# A minibinder against a methionine sulfoxide reductase

The target is peptide-methionine (R)-S-oxide reductase from Oikopleura dioica.

Target sequence: MLAAEFKKPKMHCVEGKRKENFRKRFSEEELRKRLSVVEYAVTQLGGTDTSGSSRYLEETRNGFYHCVVCTKPLFASTAKFRHCGWPSFDRAQNDSITETVERGQHGVKLTEASCADCGAHLGHKFKDGPTESKLRYCINGSALEFKKAEA

Starting binder: QSLEEKLDEALAKVFTPEEAEEVRNAAIVRFVYPGEKYGLPNETGLSEEEQIQAVDKLQNQPEEVQDKFIKAMTLYKKSLQ

This is the structural model for those sequences.
Amino acid sequence: MLAAEFKKPKMHCVEGKRKENFRKRFSEEELRKRLSVVEYAVTQLGGTDTSGSSRYLEETRNGFYHCVVCTKPLFASTAKFRHCGWPSFDRAQNDSITETVERGQHGVKLTEASCADCGAHLGHKFKDGPTESKLRYCINGSALEFKKAEA
Amino acid sequence: QSLEEKLDEALAKVFTPEEAEEVRNAAIVRFVYPGEKYGLPNETGLSEEEQIQAVDKLQNQPEEVQDKFIKAMTLYKKSLQ
């Protein structure tokens, strides 16, 4: 299966106006009550799961990984491949991900992946993947909810 | 001011020193040195198992402690701006 074409992210982090175009769907109070501390830390504050901690590292069932915040389907199980430490995908569902280039210290470029519907931080995209697409979406398991496909 | 100093300042605004020590490693692994995800060396000073244990320890704390942790990390992230 070939990877979907990369789409440029919506302009959600260049100016405050673009961030406001997400329109907050959920209050901070609601999210703090509904999300676990880890889910909140990752999706709302940009925190990172520890290497090896995700419940999805060995998940192999057929289904879809949805945004834990807004339930948008983000990655199909067929896009998943094994990599060290974090759930990894070689492609995202169409229009599911906003990608933003960040510059870290020393000029290191990172591409943030966030949910296109609610803005939840998910992880990062790299171009070092093992499949034909060369893509690796390195995603925090705490940002995802797996839903098994019905038989 | 180093990232750990900024972290410790943020923790001190919300926690006593004893309480802050209970949650500090979770903050270190999630927010200060997540570098292994980006192909950088592990700078936390903790093994993978210790990192998992630190996060699990926080998740097993009372809800009040978890809420204070979120407040502290919000302050830390603002201090980086």

All structures and binding effects described here are computed, not measured.

## Binder helices 2, 3 and 5

The first mutation is E36->Q, in binder helix 3, where the glutamate only grazes the target's S51 and W86. Grafting it onto the starting design is predicted to improve its grip, and this mutant becomes the baseline. The glutamine still skims W86, while binder P34 picks up the target's Q105. Removing the charge may help the helix settle.

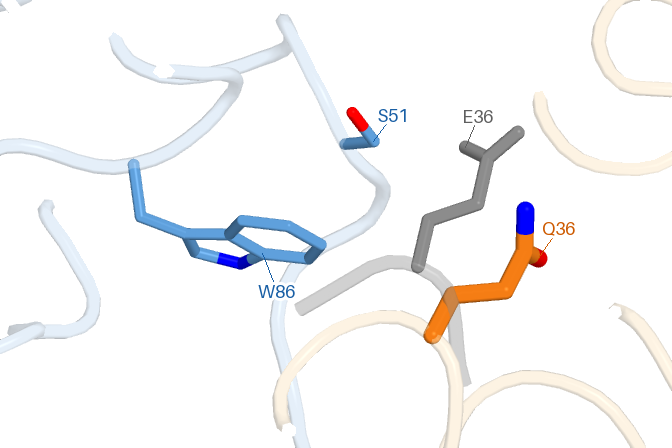
E36->Q beside the target's S51 and W86, with the old side chain gray, the new one orange and target residues blue. The close-ups each come from a single predicted structure, whose polar contacts are dashed; the description keeps to bonds found in a majority of the models.

Binder F31, in helix 2, lies against the target's A41, L45 and G47. Compared with the baseline, the F31->M mutant shows a predicted loss of affinity, so F31 stays. Methionine finds no lasting contact, the binder shifts, and its P34 leaves the target's T48 and Q105. A flexible chain probably cannot replace a broad, rigid ring on this patch.

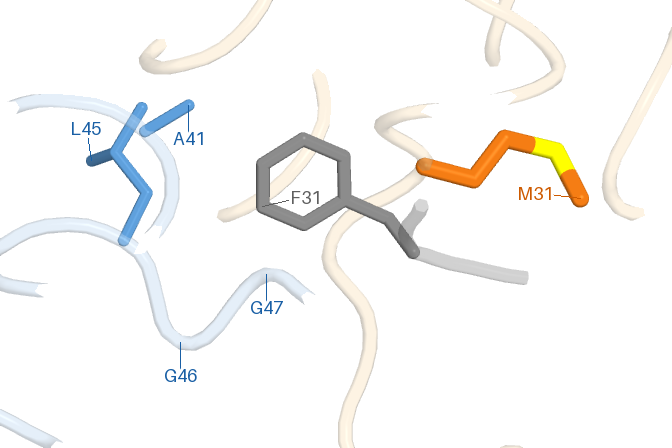
F31->M with the target's A41, L45, G46 and G47.

Q66->H changes a helix 5 residue that rests on the target's V37. My read of the prediction is a large gain in affinity, and H66 joins the baseline. Histidine touches the same valine, perhaps covering it better with its flat ring. Farther off, binder Y33 and Y38 reach the target's Q105 and G104, respectively, so the benefit may lie in how the whole binder sits.

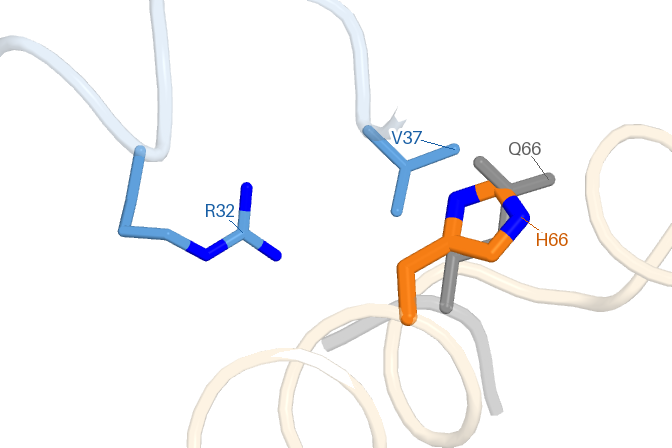
Q66->H near the target's R32 and V37.

F31->H puts a different ring against the target's A41, L45 and G47. It appears to impair modelled binding severely and is dropped. No reliable binding pose emerges, so I can only infer that a smaller, polar ring suits this nonpolar surface poorly.

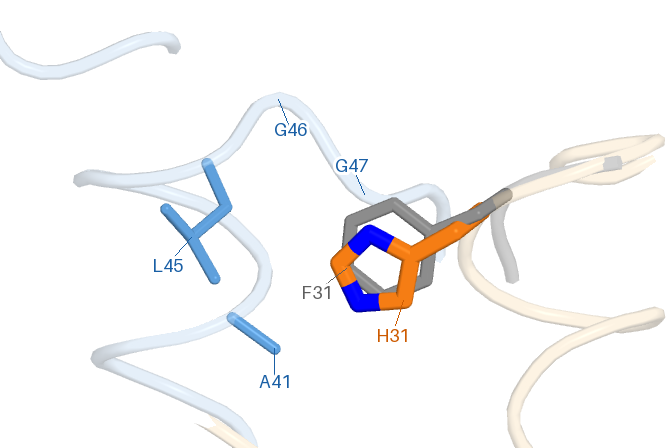
F31->H, laid onto the baseline's pose, with the target's A41, L45, G46 and G47.

## Around the target's Q105, T50 and L45

In a binder loop, E43 hydrogen-bonds to the target's Q105 and H106 and leans on the latter. Introducing E43->D loosens the predicted grip sharply, so glutamate is kept. Aspartate retains the hydrogen bonds but loses the packing, and binder Y38 lets go of the target's G104 and Q105. The shorter side chain may keep its partners only by pulling the neighborhood out of place.

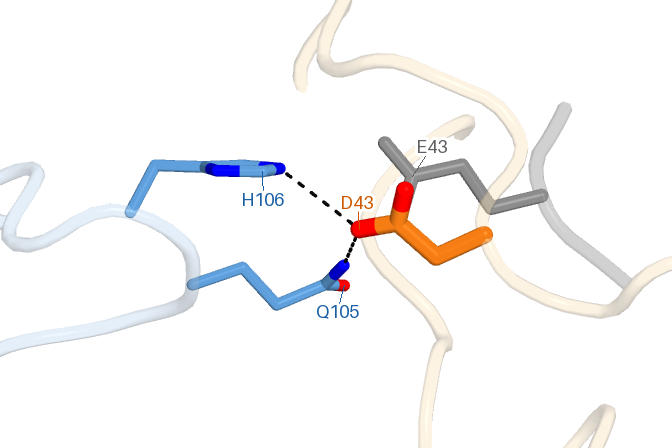
E43->D with the target's Q105 and H106.

Binder Q51, in helix 4, just brushes the target's T50. Against the baseline, Q51->S shows lower computed affinity and is discarded. Serine brushes T50 too, and binder E48 even gains contacts with the target's S51 and G52. The contacts do not explain this loss.

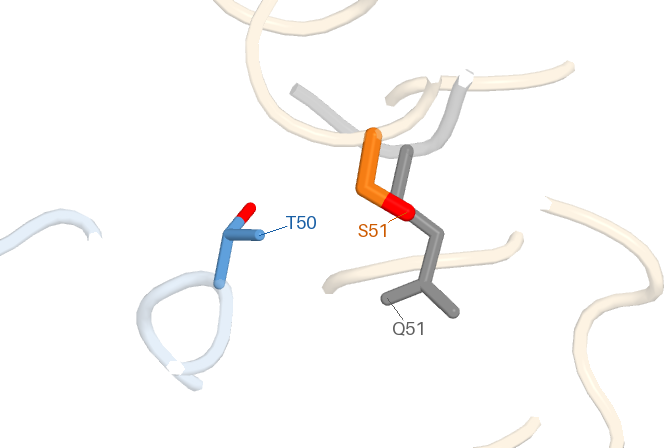
Q51->S beside the target's T50.

F31->L offers an aliphatic side chain where phenylalanine covers the target's A41, L45 and G47. I read the model as indicating a large loss in affinity, and the baseline stands. Leucine reaches L45 and G47 but misses A41, and binder Y38 loses its hydrogen bond to the target's Q105 backbone. Taken together, the substitutions at 31 suggest that the patch needs both breadth and hydrophobicity.

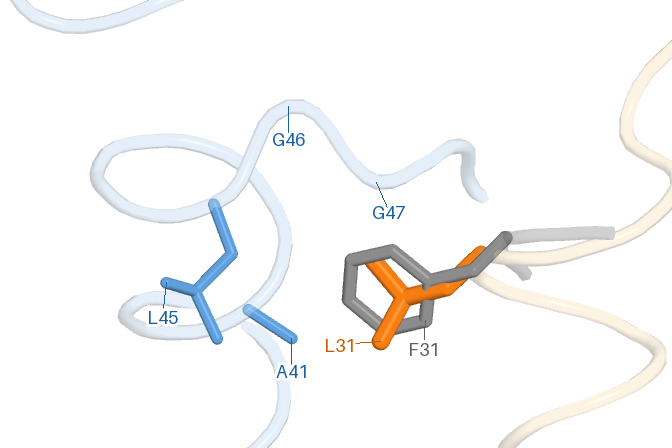
F31->L with the target's A41, L45, G46 and G47.

The next mutant combines Y38->I with H66->Q. Binder Y38 spreads over the target's L2, G104, Q105, V108, L110 and F126 and hydrogen-bonds to the Q105 backbone, while binder H66 sits on the target's V37. The pair appears to weaken predicted binding greatly, and neither is kept. Isoleucine holds only L110 and F126; glutamine still meets V37. Losing tyrosine's reach is plausibly costly, but reversing the earlier histidine mutation could itself account for the drop.

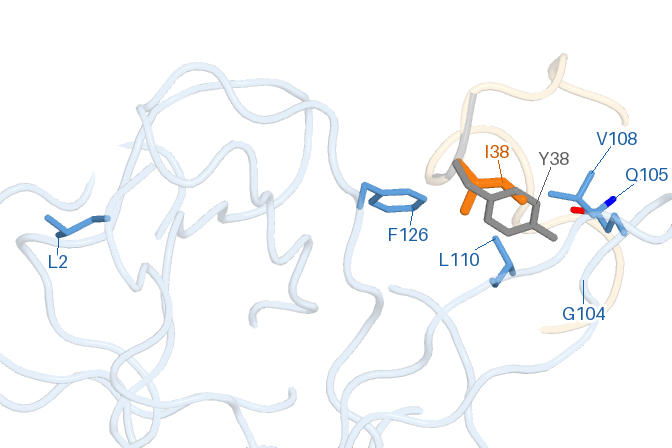
Y38->I with the target's L2, G104, Q105, V108, L110 and F126.

V32->L and H66->D come together, replacing a binder valine that grazes the target's Q105 and the histidine on the target's V37. Adding them to the baseline is expected to loosen its grip drastically, so both are dropped. The model cannot place this mutant with confidence. A carboxylate against valine would be unfavorable, though the two effects cannot be separated.

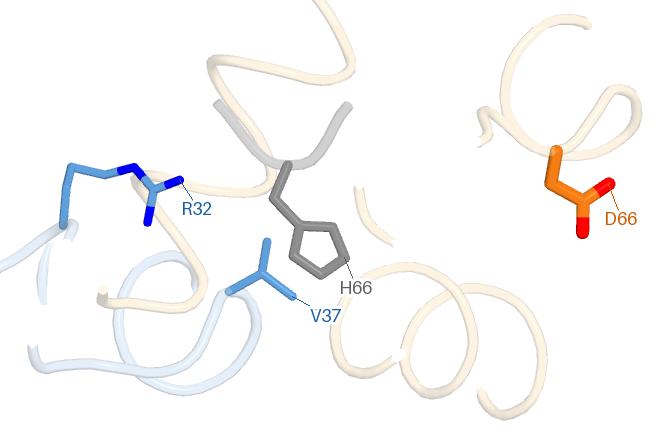
H66->D, laid onto the baseline's pose, near the target's R32 and V37.

## From the target's W86 to S51

R30->M and K37->M remove two positive charges from the binder. R30 touches the target's V38, hydrogen-bonds to the T48 backbone and forms a salt bridge with D49. K37 lies along the target's T48, W86 and C138, hydrogen-bonding to the C138 backbone. Relative to the baseline, this mutant shows a predicted gain in affinity, and both mutations are carried forward.

M30 gives up the salt bridge but packs against V38 and T48, keeping the backbone-to-backbone bond with T48. M37 loses its hydrogen bond and extends its packing to the target's I139 and N140. Methionine may fill this largely nonpolar site without the cost of burying a charge, but neither mutation is tested alone.

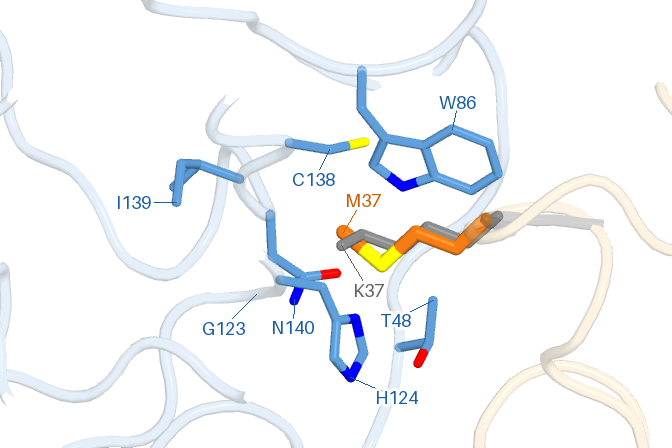
K37->M with the target's T48, W86, G123, H124, C138, I139 and N140.

E63->H and T74->E both fall in binder helix 5, where E63 has no persistent partner and T74 skims the target's L45. My reading of the prediction is no real difference, so the baseline stays. H63 remains unengaged. E74 packs against L45 but approaches the target's E28, and repulsion may cancel the added contact.

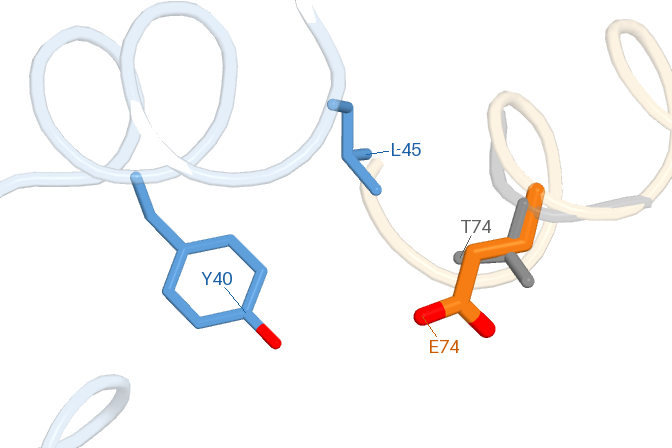
T74->E near the target's Y40 and L45.

L40->I alters a binder loop residue resting on the target's Q105 and V108, and its companion L58->K alters a helix 4 residue on the target's V37. Together they appear to impair computed binding badly, and both leucines stay. The pose shifts, with I40 moving to the target's H106 and K58 scarcely reaching V37. Either branching near the loop backbone or charge beside valine could be responsible.

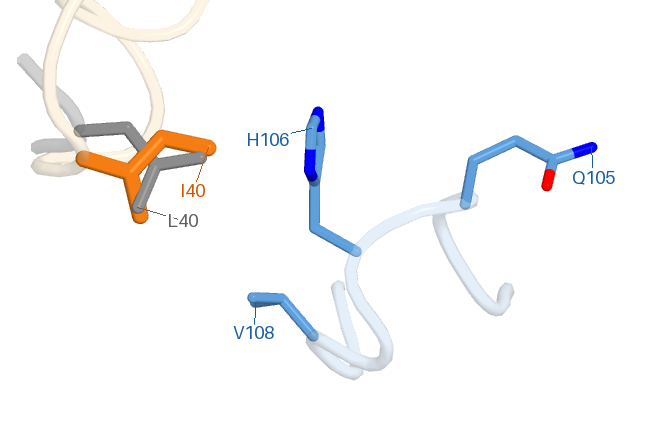
L40->I with the target's Q105, H106 and V108.

Binder E48, in helix 4, leans on the target's S51. Grafting E48->N onto the baseline leaves the predicted grip essentially unchanged, and it is not adopted. Asparagine hydrogen-bonds to the S51 backbone instead, apparently an even trade.

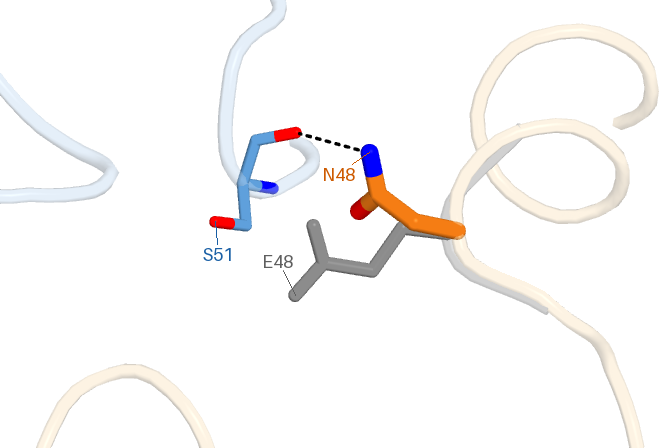
E48->N beside the target's S51.

## Along binder helices 2 to 5

V32->I enlarges the helix 2 residue that grazes the target's Q105. Compared with the baseline, the mutant shows no real change in modelled affinity, so valine stays. Isoleucine touches Q105 just as lightly, suggesting that the extra carbon has little to fill.

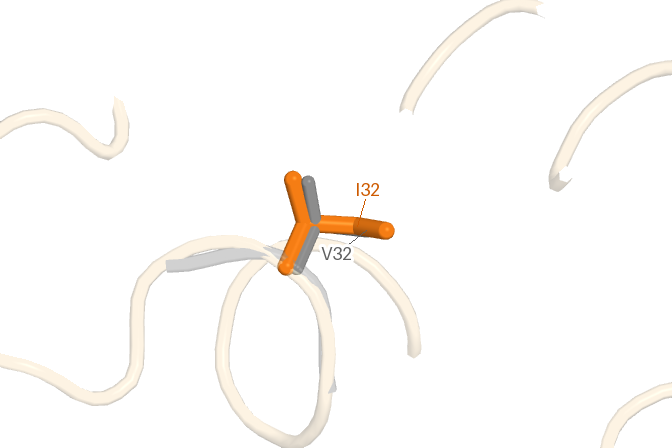
V32->I, with no target residue close enough to draw.

M30->N replaces the binder methionine lying on the target's V38 and T48. From the model, I expect about the same affinity, and M30 is retained. Asparagine loses that packing but adds a hydrogen bond to the T48 backbone. Arginine, methionine and asparagine all keep the backbone-to-backbone bond, which may matter more than the side chain.

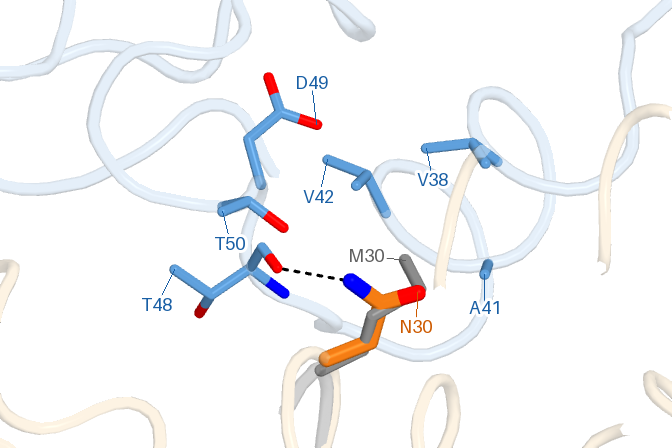
M30->N with the target's V38, A41, V42, T48, D49 and T50.

Binder Y33 sits in a loop against the target's Q105. Y33->L appears to have no effect on predicted binding and is set aside. Leucine makes the same contact, so the ring seems dispensable here.

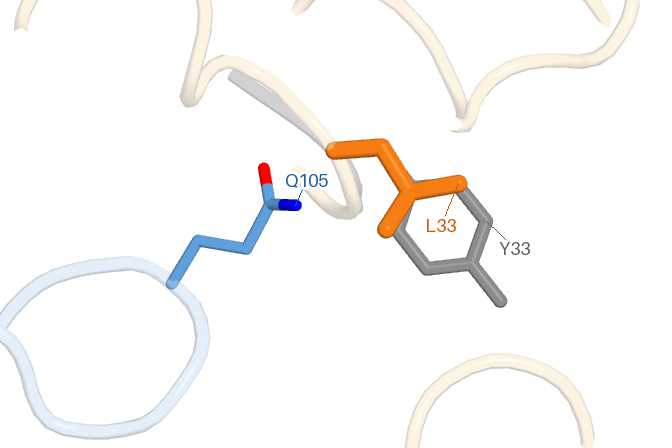
Y33->L beside the target's Q105.

Q36->R brings a positive charge to the binder position that skims the target's W86. On the baseline, it leaves the computed grip much as it was, and glutamine stays. Arginine also barely reaches W86. With both outdoing glutamate, avoiding negative charge may be what counts.

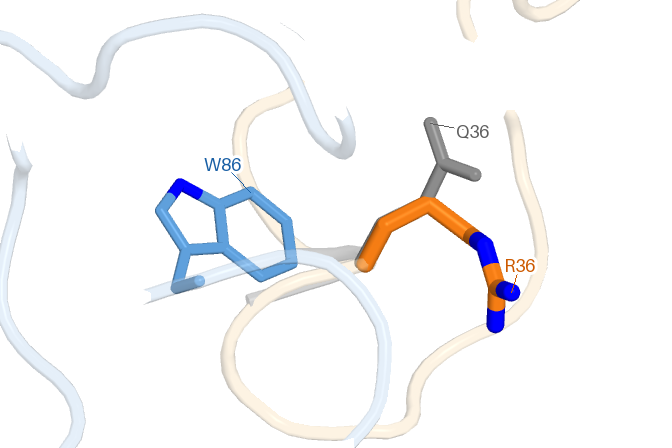
Q36->R beside the target's W86.

E63->A trims a binder side chain with no regular target contact. Beside the baseline, this mutant shows no appreciable change in expected affinity and is not kept. Alanine is equally unengaged, as befits a position outside the interface.

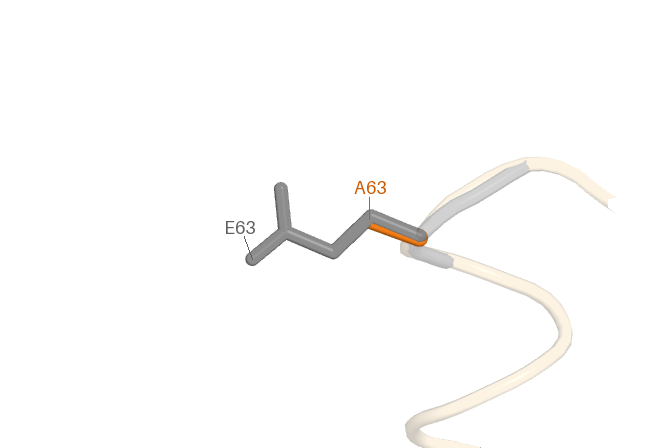
E63->A, with no target residue near enough to draw.

L58->V shortens the binder leucine on the target's V37. My read is probably no real difference in predicted affinity, so the baseline holds. Valine hardly reaches V37, which suggests that this contact contributes little.

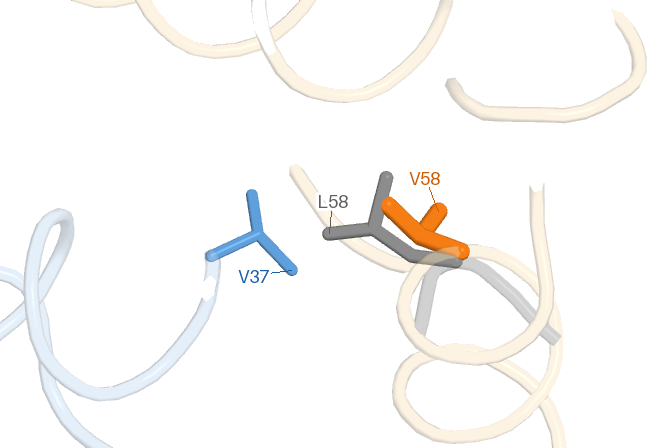
L58->V beside the target's V37.

## The assembled interface

The best design carries R30->M, E36->Q, K37->M and Q66->H. It is predicted to bind far better than the starting design, with a confidently modelled interface.

Final binder: QSLEEKLDEALAKVFTPEEAEEVRNAAIVMFVYPGQMYGLPNETGLSEEEQIQAVDKLQNQPEEVHDKFIKAMTLYKKSLQ

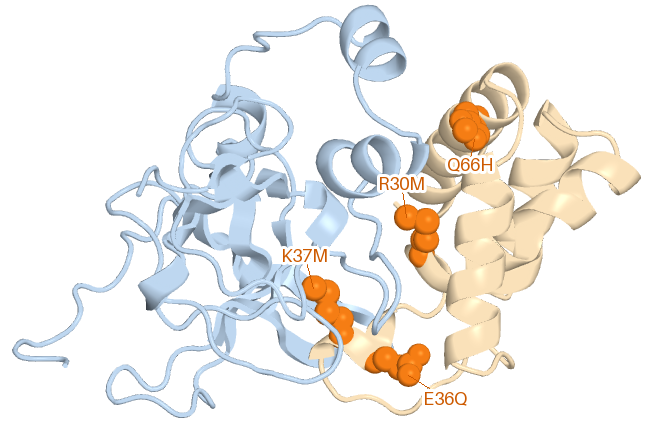
The final complex, with the target pale blue, the binder pale orange and side chains that differ from the start as orange spheres.

The predictions favor covering the target's helical face with phenylalanine at binder position 31, over A41, L45 and G47, and histidine at 66, over V37. Alongside these, binder I70 packs against the same face and D67 pairs with the target's R32, though neither is varied.

On the target's strands and nearby loops, the predictions favor a full-length glutamate at binder position 43 for Q105 and H106. Tyrosine at 38 and leucine at 40 are worth keeping around the target's V108, as is methionine at 37 against W86 and C138, although that evidence comes from paired mutations. Binder position 30 should keep its backbone bond to the target's T48, and 33 and 63 look tolerant.

What the predictions disfavor is a smaller, more flexible or polar side chain at binder position 31, shortening at 43 or 51, and negative charge at 36 and possibly 66.